Engineer: The target is a TlpA family protein disulfide reductase from Uliginosibacterium, possibly a single domain of it.

Target sequence: MTQAGPEQADAALQKLLAREWPDVAGQPQPLARWRGQPLLINFWASWCGPCREEMPQLEAFAQDKARHGVQVLGLAWENPASAAAFLHETQVSYPVLVANGGVREILTALGNPAGGLPFSLLVDAGGRLQAVKLGAFRAGEVARLVAPHAEANGRNLK

Starting minibinder sequence: MKKLTKKDKEIIDLLISLAEHPEKGSNGPFREIEDHLYKLMETNPELAGILYYLMADISTEDYEAAKEDKEKLKKIRA

Backbone model:
């Protein structure tokens, strides 16, 4: 197993960003649709308790995009049907794709060799990695993770 | 190398069964496994991490990957 380094992390991120990932209906979607803006990419699964617990904070953050400028994107690490069933009952406003293959190498290179969930990446508009978060966001943590970029994008100054 | 508890063995056996038939996975079995692995993280974090990774991979229903995951689980079980 190769240890992750800066060049390996960047290569893995570019592979992630360049791929098509299926949506919950199984249709391939290019992740490139959402590039050109900062992304918060959240790896999760419906069977993951901490993932479910943080979703209200992520949804509230996604709905506040006008203030902070960051696009939330979910990548469900499970089969599309399971993700779809959960999302049918638990609506989120941000797009969700399915991480259905080749995820192990990408997660390892990005600093998550154990595959723990939830796992989140902050990526700038140019496709460069700004931060990673392993584990669920505590209250206010998602806003703190993105604050340098949110301030640059004309968020509420209060 | 830490010894497997009876519950660890039950969870590993459940994972092997799901690896053989990933289409039978539902939120119920994977949530039960995750609940145990969360507790296991406190007492055997190396095992918990390995099993968590395999569970996530199996939950994708990638049948070729599941064959490899099953073999890893059998070695852990032994």
């Amino acid at each position: 197993m190769t240890q992750a380094g800066p060049e390996q992390a960047d290569a893995a991120l570019q592979k992630l960003l360049a791929r098509e990932w299926p949506d919950v209906a199984g249709q391939p979607q290019p992740l490139a649709r959402w590039r050109g803006q900062p992304l918060l990419i959240n790896f999760w699964a419906s069977w993951c308790g901490p993932c479910r617990e943080e979703m209200p904070q992520l949804e509230a953050f996604a709905q506040d995009k006008a203030r902070h400028g960051v696009q939330v994107l979910g990548l469900a690490w499970e089969n599309p049907a399971s993700a779809a069933a959960f999302l049918h009952e638990t609506q989120v406003s941000y797009p969700v794709l399915v991480a259905n293959g080749g995820v192990r190498e990408i997660l390892t290179a990005l600093g998550n060799p154990a595959g723990g969930l939830p796992f989140s990446l902050l990526v700038d508009a140019g496709g460069r990695l700004q931060a990673v978060k392993l584990g669920a966001f505590r209250a206010g943590e998602v806003a703190r993770l993105v604050a340098p970029h949110a301030e640059a994008n004309g968020r509420n100054l209060k | 190398m830490k010894k497997l508890t009876k519950k660890d063995k039950e969870i590993i056996d459940l994972l092997i069964s799901l690896a053989e038939h990933p289409e039978k996975g539902s939120n119920g079995p994977f949530r039960e496994i995750e609940d145990h692995l969360y507790k296991l993280m406190e007492t055997n974090p190396e095992l918990a991490g390995i099993l968590y990774y395999l569970m996530a991979d199996i939950s994708t229903e990638d049948y070729e990957a599941a064959k490899e995951d099953k073999e890893k689980l059998k070695k852990i079980r032994a």

Every structure and binding outcome here is computed rather than measured.

How does the binder fare with Tyr53 to Glu and Asp57 to Gln, both in helix 3?

Analyst: It is a poorer predicted binder, so the start remains the working design. Tyr53 lay against target Trp77, Arg104, Ala114 and Gly115, while Asp57 formed a salt bridge with that arginine. The mutant has no reliable pose, and losing either the ring or the bridge could be responsible.

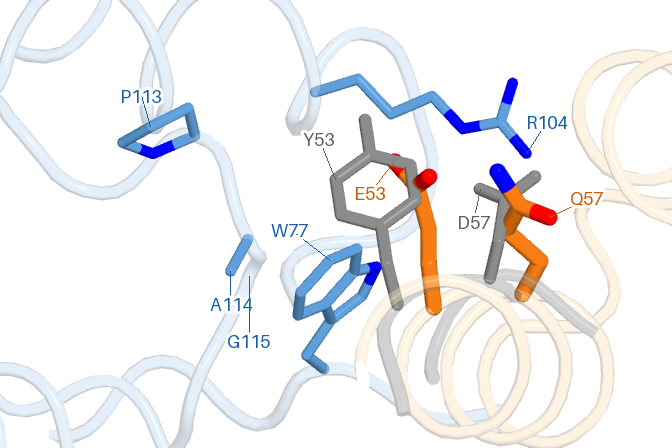
Tyr53 to Glu and Asp57 to Gln, overlaid on the earlier pose near target Trp77 and Arg104, with old side chains gray, new ones orange and target residues blue. These views use one predicted model apiece and draw its polar contacts as dashes; the discussion ignores those that don't recur across predictions.

Engineer: What about Arg31 to Tyr, in helix 2?

Analyst: This is predicted to improve binding and becomes the working design. Like arginine, tyrosine hydrogen-bonds to the target's Ser46 backbone and touches its Trp47 and Arg52. It also packs against Ser46 and removes a positive charge beside Arg52. That may help, though contacts shift elsewhere too.

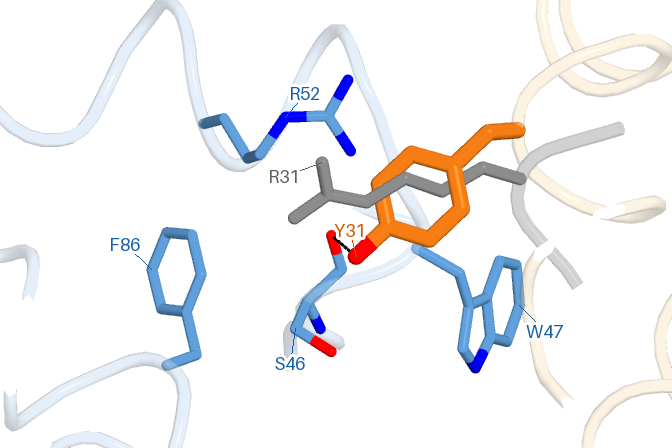
Arg31 to Tyr beside target Ser46, Trp47 and Arg52.

Engineer: And Thr43 to Arg in helix 2, with Tyr52 to Asn in helix 3?

Analyst: The pair is strongly favored by the calculation, and both carry forward. Position 43 has no lasting target contact either way. Tyr52 rested on target Trp47, Gly115 and Gly116; the smaller Asn52 keeps Gly115 and hydrogen-bonds to the Ala114 backbone. An amide plausibly suits this exposed loop backbone, but neither mutation is tested alone.

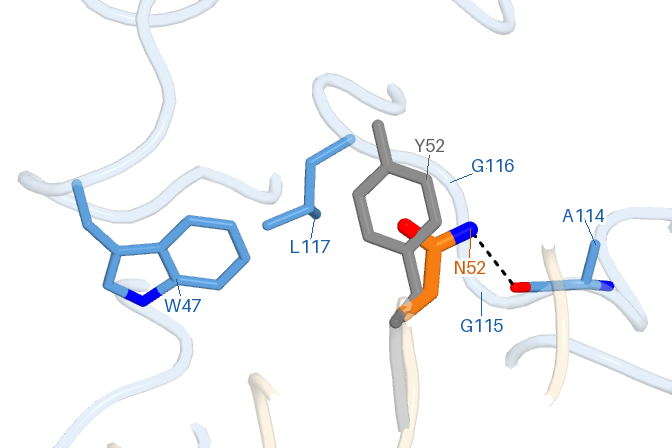
Tyr52 to Asn near target Trp47, Ala114 and Gly115.

Engineer: Suppose Tyr31 goes back to Arg?

Analyst: It scores about level with the working design, which keeps Tyr31. Arginine still touches target Trp47 and Arg52, but loses the hydrogen bonds to Ser46 and restores the like-charge pairing. Tyrosine's earlier advantage therefore seems to depend on the surrounding design.

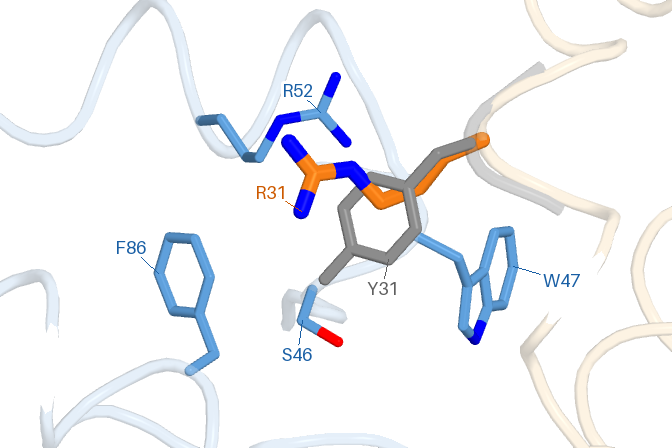
Tyr31 to Arg beside target Ser46, Trp47 and Arg52.

Engineer: What does Gly49 to Ser do in the binder's helix 3?

Analyst: Predicted binding is essentially unchanged, and glycine stays. It only grazed target Ala114, whereas serine rests against it. There is apparently room for a small side chain, but little reward.

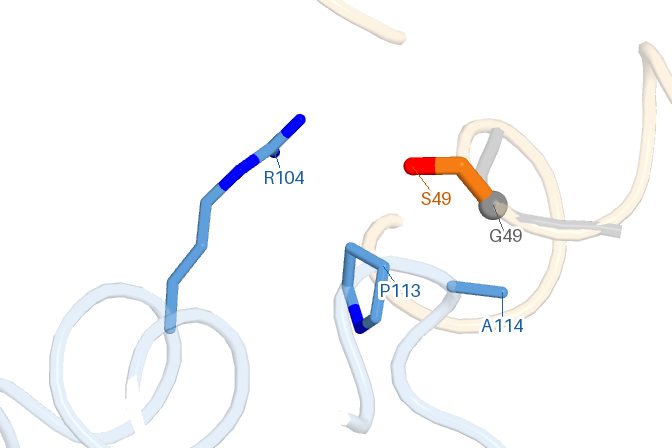
Gly49 to Ser near target Pro113 and Ala114.

Engineer: How about Glu34 to Trp in helix 2, with Asn52 to His?

Analyst: That mutant is disfavored by the calculation. Glu34 hydrogen-bonded to the target's Gly49 backbone and formed a salt bridge with its Arg52; tryptophan just leans on target Trp47. His52 touches target Gly115 and Gly116 but lacks the Ala114 hydrogen bond. Both trade polar bonds for packing, and either could be costly.

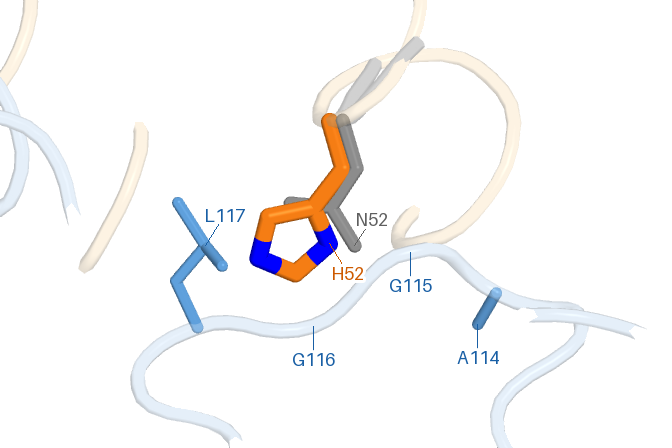
Asn52 to His along target Ala114, Gly115 and Gly116.

Engineer: And Asn52 to Met, with Glu61 to Lys in the loop after helix 3?

Analyst: This scores far below the working design. Methionine, whose side chain cannot donate a hydrogen bond, leaves target Ala114 and Gly115 for Trp47. Lys61 scarcely reaches target Asn79, where glutamate packed. The binder's Glu34 also loses its salt bridge, so the damage may have several sources.

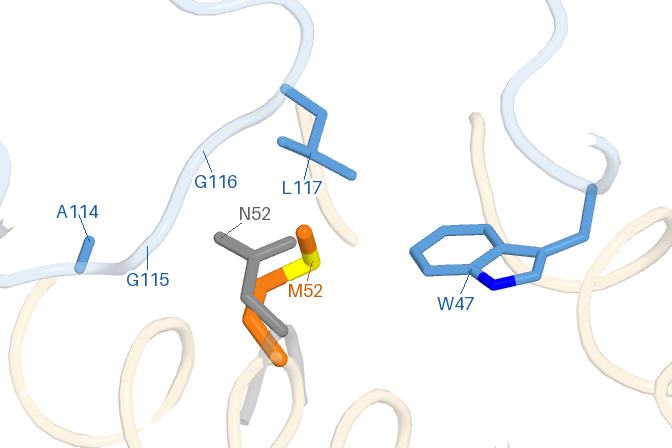
Asn52 to Met near target Trp47, Ala114 and Gly115.

Engineer: What happens with Phe30 to Leu in helix 2, plus Tyr53 to Val?

Analyst: It is a much poorer predicted binder. Leucine keeps phenylalanine's contact with target Trp47. Tyr53 spanned target Trp77, Arg104 and Pro113 through Gly115, hydrogen-bonding to the Pro113 backbone, while the short valine reaches only Arg104. That lost coverage is the likelier cause, though it isn't isolated.

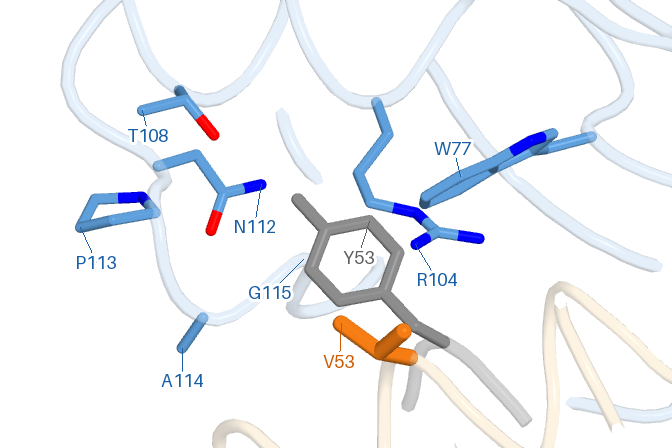
Tyr53 to Val among target Trp77, Arg104 and Pro113.

Engineer: What about Glu34 to Met and, at the end of helix 3, Ser59 to Asp?

Analyst: They are predicted to impair binding severely, leaving no dependable pose. Methionine cannot replace Glu34's polar bonds. Ser59 hydrogen-bonded to target Trp47, the Trp77 backbone and Asn79, and sat against Glu78. Aspartate might crowd that spot and repel the target glutamate.

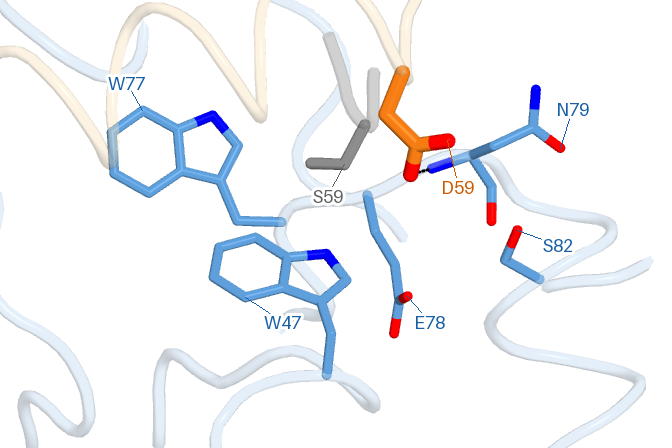
Ser59 to Asp near target Trp47, Glu78 and Asn79.

Engineer: And Tyr53 to Leu with Met55 to Tyr, both in helix 3?

Analyst: The calculation heavily disfavors them and finds no convincing placement. Leucine lacks Tyr53's flat ring and hydroxyl, while a rigid tyrosine may fit poorly where the flexible Met55 lay on target Trp47. Their effects can't be separated.

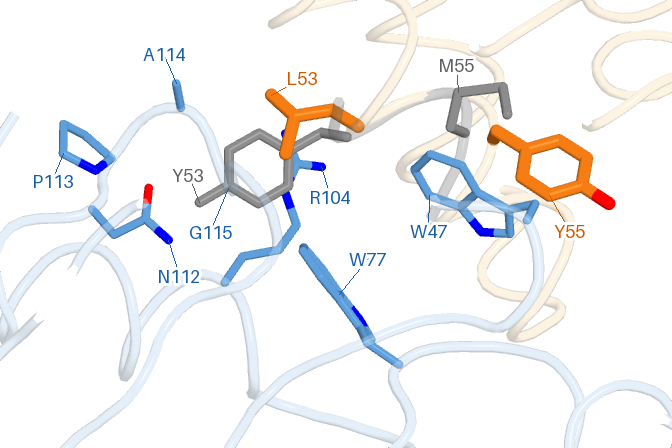
Tyr53 to Leu and Met55 to Tyr near target Trp47, Trp77 and Arg104.

Engineer: What does Tyr53 to Asp do alone?

Analyst: It scores far below the working design, with no trustworthy pose. This isolates position 53. A short, charged side chain presumably cannot replace the ring's packing between target Trp77 and the Pro113 loop, even with the positive Arg104 nearby.

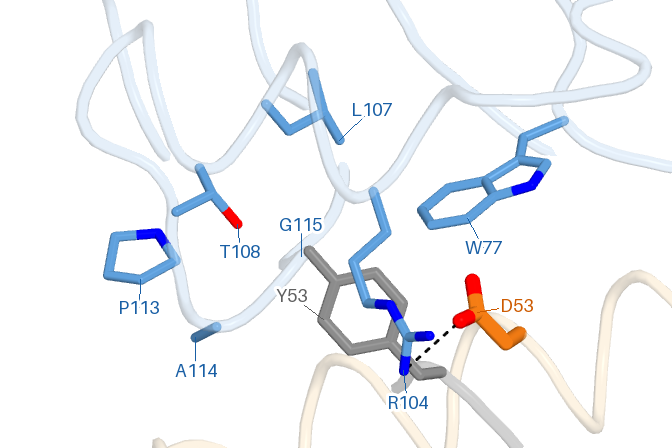
Tyr53 to Asp among target Trp77, Arg104 and Pro113.

Engineer: How about Glu34 to Lys with Tyr53 to Phe?

Analyst: This mutant is a poorer predicted binder. Phenylalanine preserves tyrosine's packing but loses the hydrogen bond to target Pro113. Lys34 touches target Trp47, gives up glutamate's polar bonds and puts a positive charge near target Arg52. Either the missing hydroxyl or the reversed charge could matter.

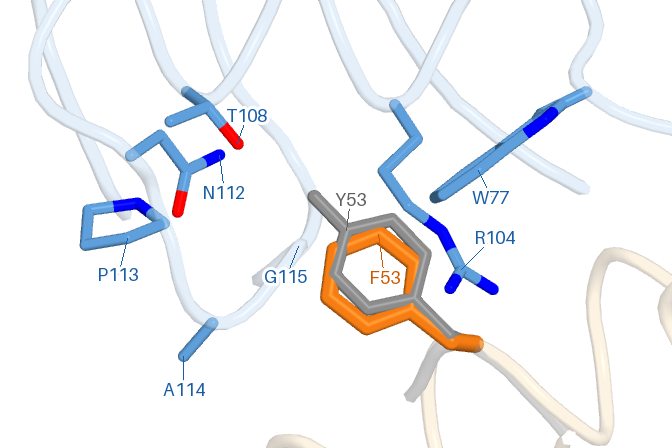
Tyr53 to Phe among target Trp77, Arg104 and Pro113.

Engineer: And Glu34 to Arg with Tyr53 to Trp?

Analyst: These are predicted to impair binding. Tryptophan retains tyrosine's contacts, including the hydrogen bond, and also reaches target Leu107. Arg34 lies against target Trp47 and Arg52, replacing a salt bridge with like charges. That makes position 34 the stronger suspect, without clearing tryptophan.

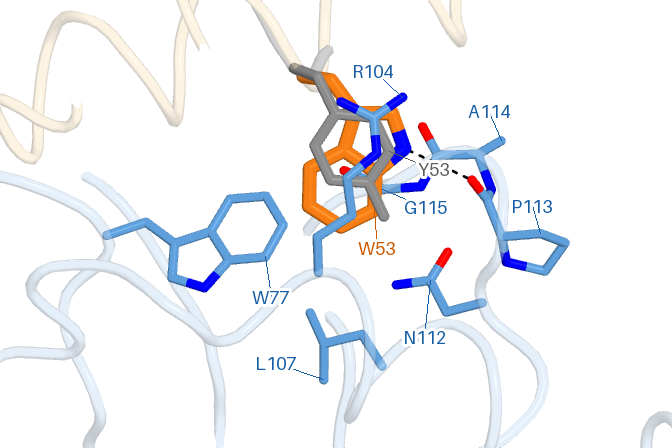
Tyr53 to Trp near target Trp77, Leu107 and Pro113.

Engineer: What about Phe30 to Leu with Asp69 to Phe, in helix 4?

Analyst: This is a much better predicted binder and becomes the working design. Leu30 maintains the contact with target Trp47. Phe69 exchanges aspartate's salt bridge to target Arg104 for packing against it, and aromatic rings can pair well with arginine's flat, charged end. The binder's Asn27 also gains contacts with target Ser46 and Ser82. Neither mutation can take sole credit.

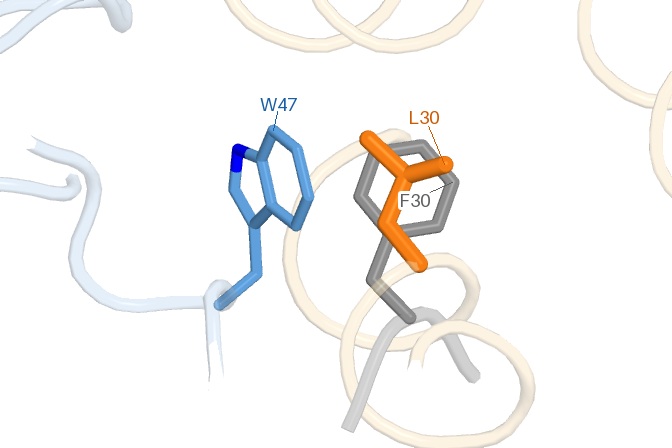
Phe30 to Leu beside target Trp47.

Engineer: What follows from Asn52 to Lys with Ser59 to Ile?

Analyst: The mutant scores far below the working design and has no credible pose. Lysine may be too long to reproduce asparagine's bond to target Ala114. The branched isoleucine lacks serine's hydroxyl for bonding to target Trp47 and may crowd Glu78.

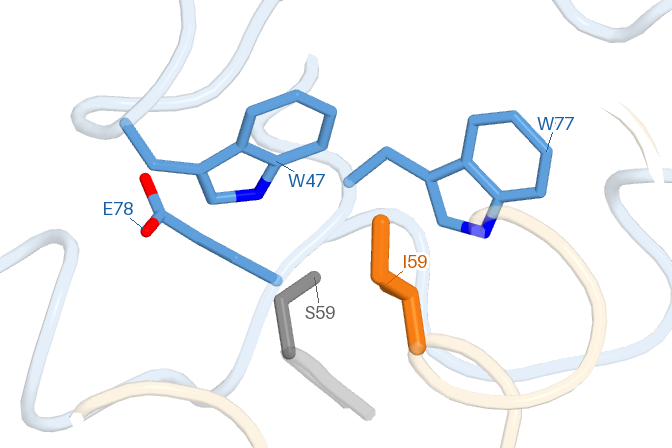
Ser59 to Ile near target Trp47, Trp77 and Glu78.

Engineer: And Tyr53 to Glu with Ser59 to Arg?

Analyst: They are strongly disfavored by the calculation, again without a reliable pose. Glutamate removes the ring and the hydroxyl that bonded to the target's Pro113 and Gly115 backbone. Arginine could complement target Glu78 in charge, but may be too bulky for serine's place.

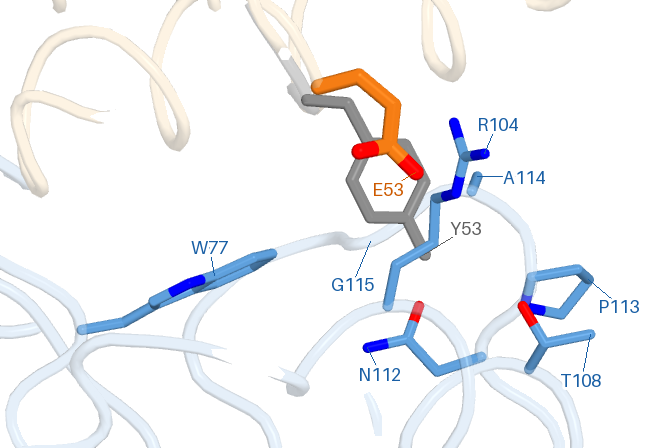
Tyr53 to Glu, overlaid on the earlier pose near target Trp77, Arg104 and Pro113.

Engineer: Which design comes out best overall?

Analyst: The one carrying Phe30 to Leu, Arg31 to Tyr, Thr43 to Arg, Tyr52 to Asn and Asp69 to Phe. It is a far better predicted binder than the start, with a confidently modelled interface.

Final sequence: MKKLTKKDKEIIDLLISLAEHPEKGSNGPLYEIEDHLYKLMERNPELAGILNYLMADISTEDYEAAKEFKEKLKKIRA

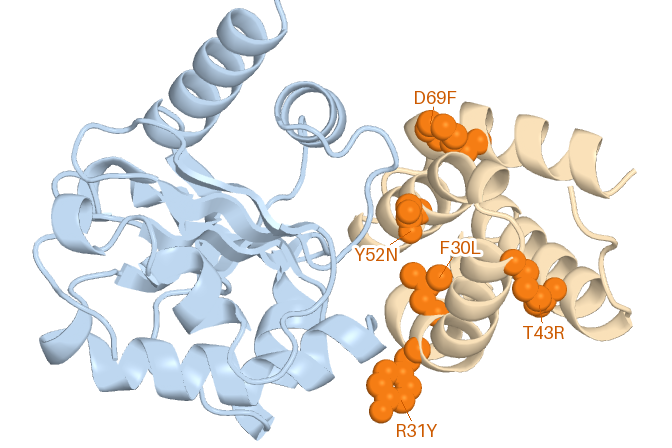
The final complex, with the target pale blue, the binder pale orange and side chains that differ from the start as orange spheres.

Engineer: So what does this target want from a binder?

Analyst: The predictions favor covering target Trp47 with the binder's Leu30, Tyr31, Tyr38 and Met55, and target Trp77 with Tyr53, Ala56 and Thr60. The clearest preference is at binder position 53, for a ring that also hydrogen-bonds to the target's Pro113 loop. Target Arg104 is met by Tyr53, Phe69 and a salt bridge from Glu68.

Around that packing, the calculations favor polar binder residues: Asn52 for the target's Ala114 backbone, a small Ser59 between its Trp47 and Asn79, and Glu34 for its Gly49 backbone. These preferences are less certain because they come from paired mutations.

The predictions argue against acidic or aliphatic residues at binder position 53 and, more tentatively, against positive or hydrophobic residues at 34 and anything larger than asparagine at 52 or serine at 59.